Researcher: The target is the Centromere protein J C-terminal domain-containing protein from Microsporidia: MERQIKQKINLLDALIRKMENKQKISLIQILRSEVAKLKELNQEYKKMINEKKVVHEEQNKGRTRYYLNDGSTYVVSADKKYRYLYDAKSRIITYEFENGQVERTFPNGLKEIRYSDGSIAVRNGNKEYDYIK

The starting binder is this nanobody: EVQLVESGGGLVQPGGSLRLSCAASGFTFDNSYVIGWVRRAPGKGEELVARLYLNDGDTYYADSVKGRFTISADISKNTAYLQMNSLRVEDTAVYYCARVHFGSGVKFENAIWGQGTLVTVSS

Structure prediction before any mutation:
Amino acid sequence: MERQIKQKINLLDALIRKMENKQKISLIQILRSEVAKLKELNQEYKKMINEKKVVHEEQNKGRTRYYLNDGSTYVVSADKKYRYLYDAKSRIITYEFENGQVERTFPNGLKEIRYSDGSIAVRNGNKEYDYIK
Amino acid sequence: EVQLVESGGGLVQPGGSLRLSCAASGFTFDNSYVIGWVRRAPGKGEELVARLYLNDGDTYYADSVKGRFTISADISKNTAYLQMNSLRVEDTAVYYCARVHFGSGVKFENAIWGQGTLVTVSS
């Protein structure tokens, strides 16, 4: 009785080790395959992002709107004194003014203002927070 | 629950005026939104009548309504408006208010829509 139990325990232990080693090798092969797929998808994604293209253009009251293939929108003001980009992924609106001032409006209402002298202001509603330097 | 509720539709004679309202609830108008008015006449497809970009106040009008209709918004009341002047029989339709983000402003894909309000222009 005890000898038969011990023999069965030894056989089960050997099978468990064999399954663990087989799982490790198979898992490594699976992970390598998935990494290769992700690298290929990432390469395709980088190409799509870097090739933003205008798919539609619209003029109204001297203002020009460029609609991009990723859903972003680029706008040039009628007097060309400013332009802005709405980024569809982040929903950030970035304004660029003729004097070099850049303003970013975030979806939560936060506004970042980078002045032409390099100083930065941050606003949330009526409150203003400066980053001095 | 995000909602848009239109009001101000009704029966009016040719040459008359109406102002439609679109009250938003469950969200606040902000600079990333485009507000639009779309109409559907009986037996016809949808027509984008007007849109308003909330970030800079830019507007667009269909040629069929240009000079007669004015879109506007009052952010403090969370409400958009369509002022319709010099109404014609062909303006008879159900008018829908819609909200989208900027990239969808031309097609109104993934828009939030109201229930619509009927405008009838008849002698």

How does it sit?

Modeller: It lies mainly across the target's strands. CDR2 forms salt bridges with target E58, R63 and R65, while CDR3 rests against target Y67, Y84, Y86 and R91. All structures and outcomes here are computed predictions, untested by experiment.

Researcher: Take that as the parent sequence. What about R to K at position 51, where arginine pairs with target E58?

Modeller: That is expected to reduce affinity. No reliable pose emerges, so it is only a guess that lysine lacks the necessary reach.

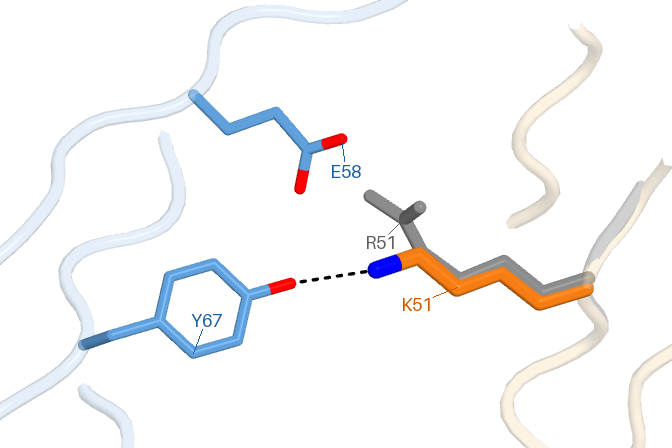
R to K at position 51, with the old side chain gray, the new one orange, and target E58 and Y67 blue. Dashes in these pictures mark polar contacts in a single prediction; the text follows the consensus of the predictions, so the two can differ.

Researcher: And V to Y at position 106? Valine rests on target Y67.

Modeller: It is expected to enhance affinity greatly, and this design becomes the parent sequence. Tyrosine contacts both target H56 and Y67, probably covering aromatic surface beyond valine's reach. Binder D30 also gains a salt bridge to target R91.

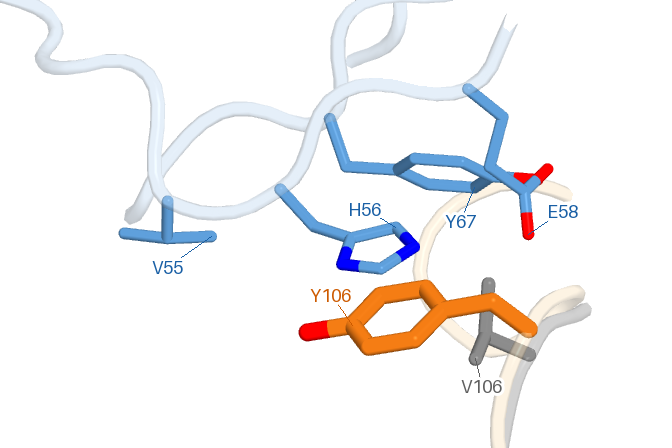
V to Y at position 106, beside target H56 and Y67.

Researcher: Against those two rings, how does Y to I at position 106 fare?

Modeller: Reduced affinity is expected. Isoleucine makes no lasting target contact, suggesting that hydrophobicity alone is insufficient.

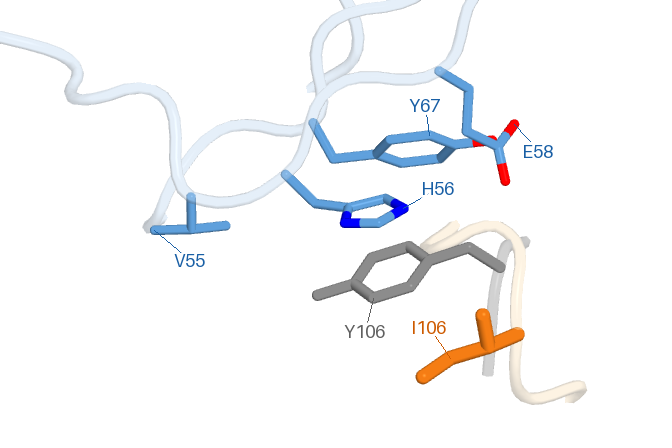
Y to I at position 106, beside target H56 and Y67.

Researcher: Binder S32, in CDR1, touches target Y86 and hydrogen-bonds to target R91. What about S to W at position 32?

Modeller: That is expected to reduce affinity sharply. Tryptophan reaches target Y86, T105, F106 and P107, but binder D30 loses its salt bridge and binder N55 leaves target I93. The bulk may displace more useful contacts.

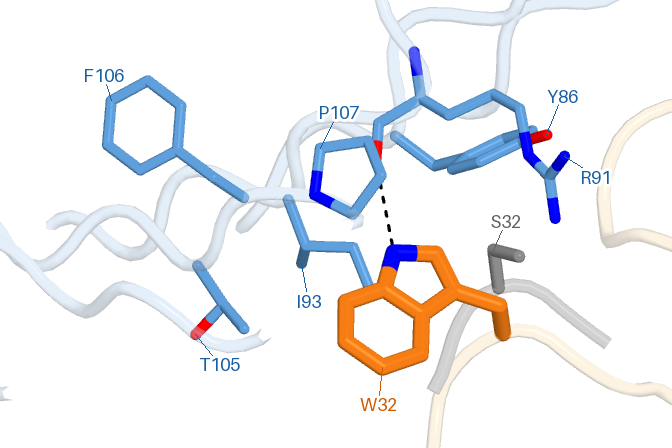
S to W at position 32, with target Y86, R91, T105, F106 and P107.

Researcher: Consider D to E at position 58 with F to L at position 102. The aspartate pairs with target R63 and R65; the phenylalanine contacts target T73, Y84, Y86 and I93.

Modeller: Together they are expected to enhance affinity, and both enter the parent sequence. Glutamate keeps those salt bridges and adds a hydrogen bond to target N60. Leucine lies against target Y86 and I93, its backbone bonding to target T73. The added bonds may help, but neither replacement can be credited alone.

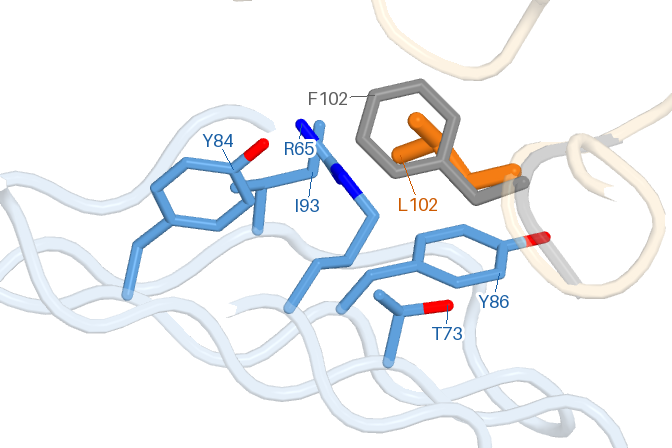
F to L at position 102, among target T73, Y84, Y86 and I93.

Researcher: What of D to W at position 56? Aspartate pairs with target R63 and R65 and hydrogen-bonds to target Y84.

Modeller: A large reduction in affinity is expected. Tryptophan contacts target Y82, Y95 and F97 instead, which apparently cannot make up for removing a negative charge beside the arginines.

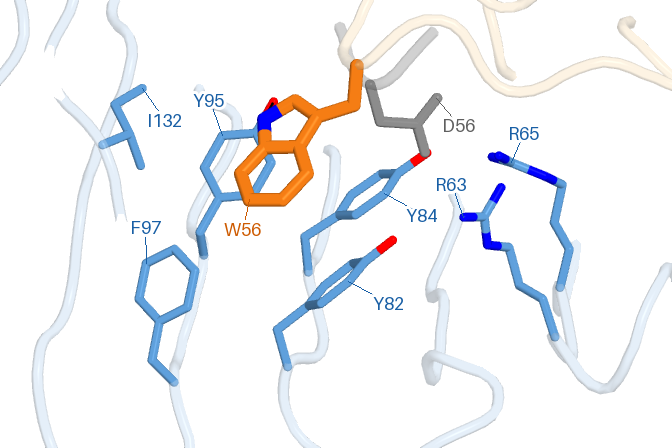
D to W at position 56, with target R63, R65, Y82, Y95 and F97.

Researcher: Binder Y53 lies against target R65 and hydrogen-bonds to target Y67. How about Y to D at position 53?

Modeller: This design is expected to reduce affinity substantially. Aspartate forms a salt bridge with target R65, but the ring's packing and hydrogen bond disappear, and they seem to matter more.

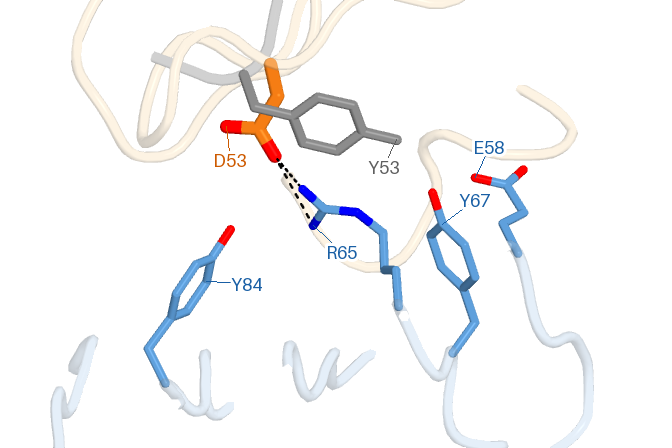
Y to D at position 53, near target R65 and Y67.

Researcher: And S to G at position 32? In the current parent sequence, serine only grazes target Y86 and I93.

Modeller: Predicted affinity is about the same, so serine stays. Glycine has no persistent contact, but there was probably little to lose.

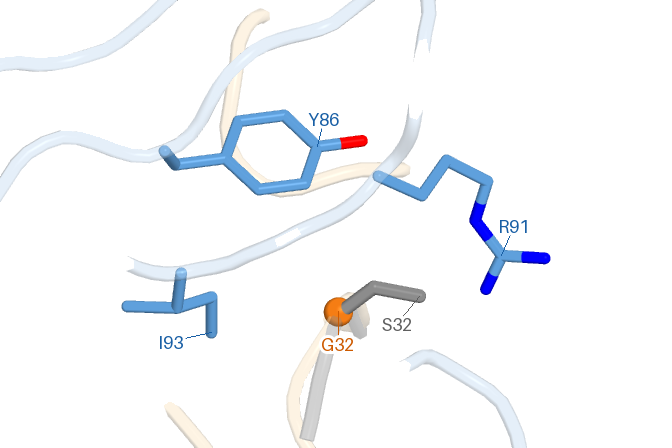
S to G at position 32, near target Y86, R91 and I93.

Researcher: What about L to A at position 102, where leucine meets target T73, Y86 and I93?

Modeller: That is expected to reduce affinity. Alanine retains only target Y86, and binder N55 loses its hydrogen bonds to target Y95. A methyl group likely underfills the site.

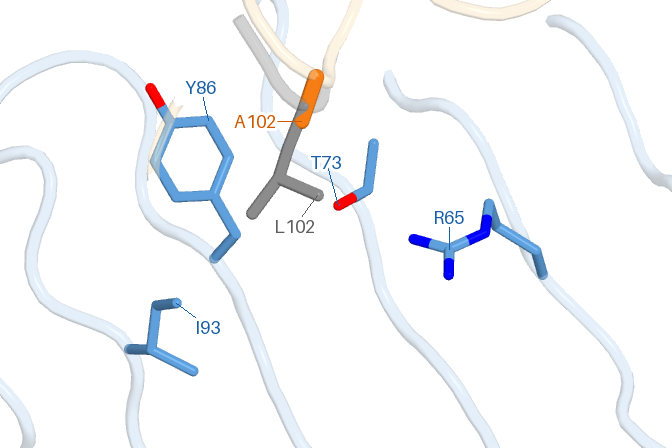
L to A at position 102, with target T73, Y86 and I93.

Researcher: Binder D30 now just brushes target P107. What does D to M at position 30 do?

Modeller: It is expected to leave affinity essentially unchanged and is not kept. Methionine skims target P107 and N108, presumably too lightly to matter.

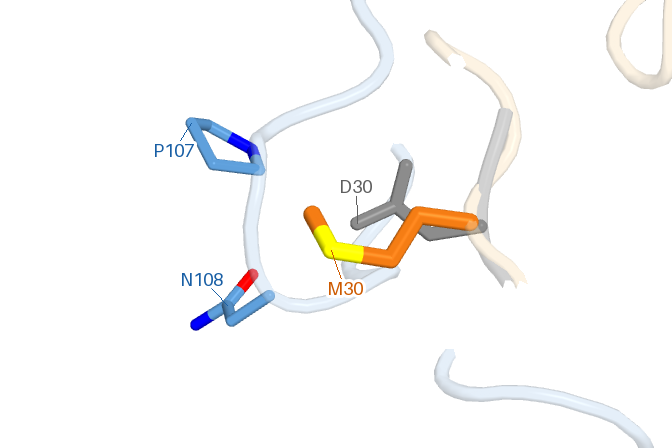
D to M at position 30, beside target P107 and N108.

Researcher: Back at the leucine against target Y86 and I93, what about L to M at position 102?

Modeller: Enhanced affinity is expected, making this the parent sequence. Methionine packs against target T73, Y84 and Y86. Its flexible, unbranched chain may fit this surface better, even without the backbone hydrogen bond.

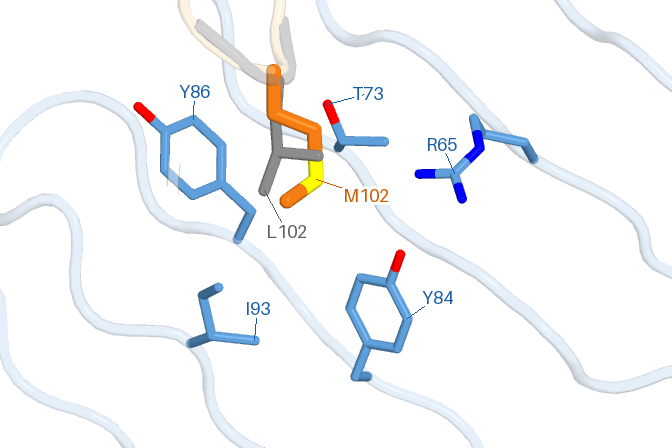
L to M at position 102, among target T73, Y84 and Y86.

Researcher: Take N to I at position 55 with G to E at position 103. Asparagine hydrogen-bonds to target Y84 and Y95; glycine lightly touches target Y67, G71, T73 and Y86.

Modeller: The pair is expected to reduce affinity greatly. Isoleucine contacts target Y84, I93 and Y95 without hydrogen bonds. Glutamate bonds to target Y86 and pairs with target R91, which loses its salt bridge to binder D30. Lost polar contacts or crowding could be responsible; the replacements cannot be separated.

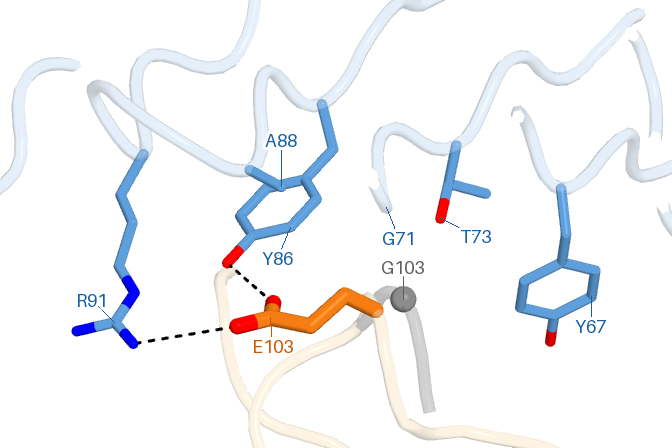
G to E at position 103, with target G71, Y86, A88 and R91.

Researcher: What about Y to E at position 53, replacing the tyrosine that engages target R65 and Y67?

Modeller: Affinity is expected to be reduced. Glutamate both packs and pairs with target R65, but the bond to target Y67 goes, as do several CDR1 contacts. Charge again seems a poor substitute for tyrosine.

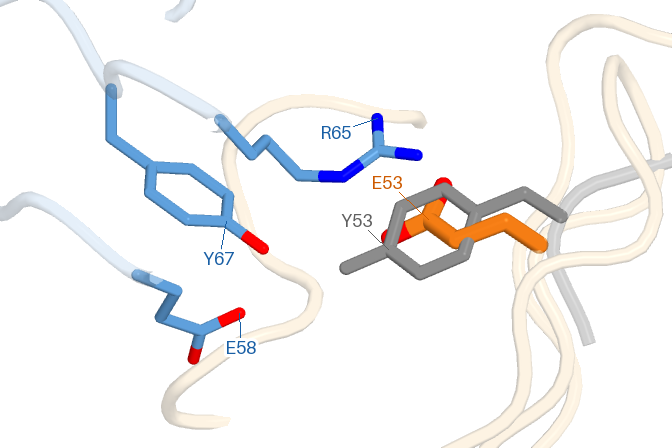
Y to E at position 53, near target R65 and Y67.

Researcher: And for that same tyrosine, Y to R at position 53?

Modeller: It is expected to reduce affinity severely. The pose is too uncertain for contacts to explain this, though repulsion from target R65 is plausible.

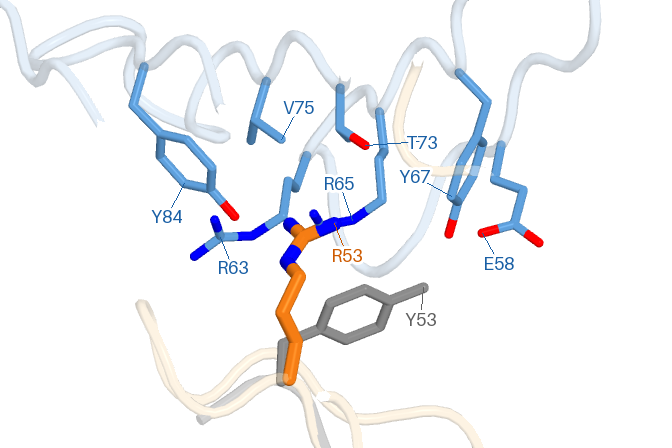
Y to R at position 53, overlaid on the parent's pose near target R63, R65 and Y67.

Researcher: Consider N to F at position 55 with E to D at position 58. Asparagine bonds to target Y84 and Y95, and glutamate to target N60 and R63.

Modeller: This combination is expected to reduce affinity. Aspartate keeps glutamate's partners and adds target R65, while phenylalanine rests on target Y84, I93 and Y95 without hydrogen bonds. Losing those bonds may be the cost, though neither replacement is isolated.

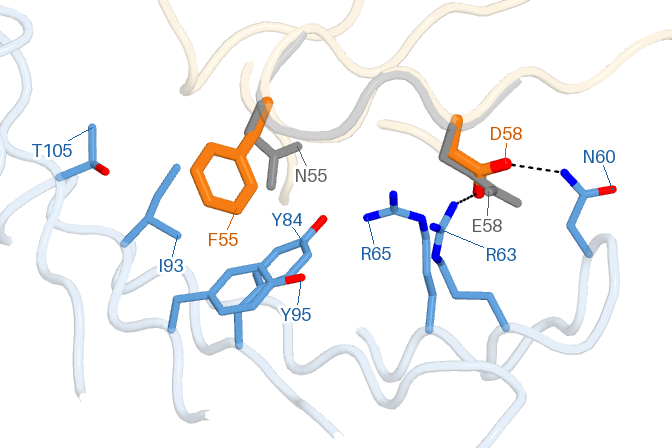
N to F at position 55 and E to D at position 58, with target N60, R63, R65, Y84 and Y95.

Researcher: Binder S32 now contacts target Y86 and hydrogen-bonds to target R91. What about S to T at position 32?

Modeller: Little change in affinity is expected, and serine remains. Threonine makes the same contacts, probably because it preserves the hydroxyl.

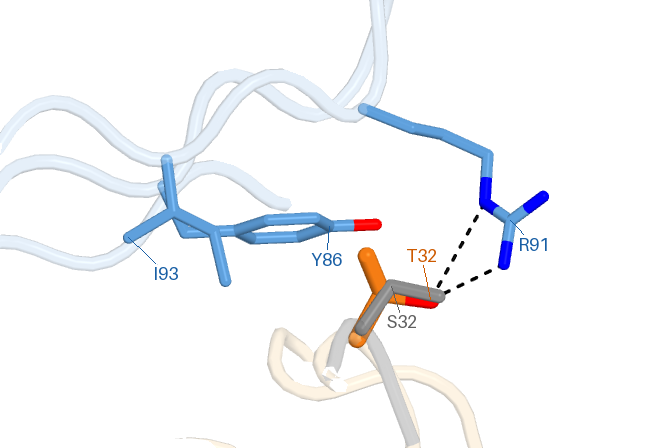
S to T at position 32, beside target Y86 and R91.

Researcher: Which design ranks highest overall?

Modeller: The one carrying binder E58, M102 and Y106, expected to enhance affinity greatly over the start: EVQLVESGGGLVQPGGSLRLSCAASGFTFDNSYVIGWVRRAPGKGEELVARLYLNDGETYYADSVKGRFTISADISKNTAYLQMNSLRVEDTAVYYCARVHMGSGYKFENAIWGQGTLVTVSS

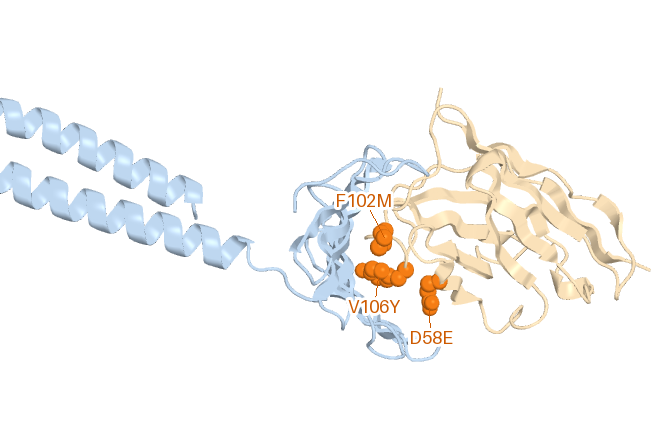
The whole final complex, with the target pale blue, the binder pale orange and side chains differing from the start as orange spheres.

Researcher: What does this target want from a binder?

Modeller: In CDR3, the predictions favor tyrosine at 106 against target H56 and Y67, and a long, flexible hydrophobic chain at 102 against target Y84 and Y86.

In CDR2, they favor arginine at 51 facing target E58, tyrosine at 53 against target R65 and Y67, and acids at 56 and 58 beside target R63. Glutamate at 58 and a hydrogen-bonding asparagine at 55 look preferable, though that evidence comes only from paired replacements.

Position 30 tolerates methionine, and position 32 accepts small residues. The predictions argue against tryptophan at 32 or 56, charge at 53, alanine at 102 and smaller aliphatic chains at 106. Touching more of the target seems not to pay when it sacrifices well-placed polar contacts.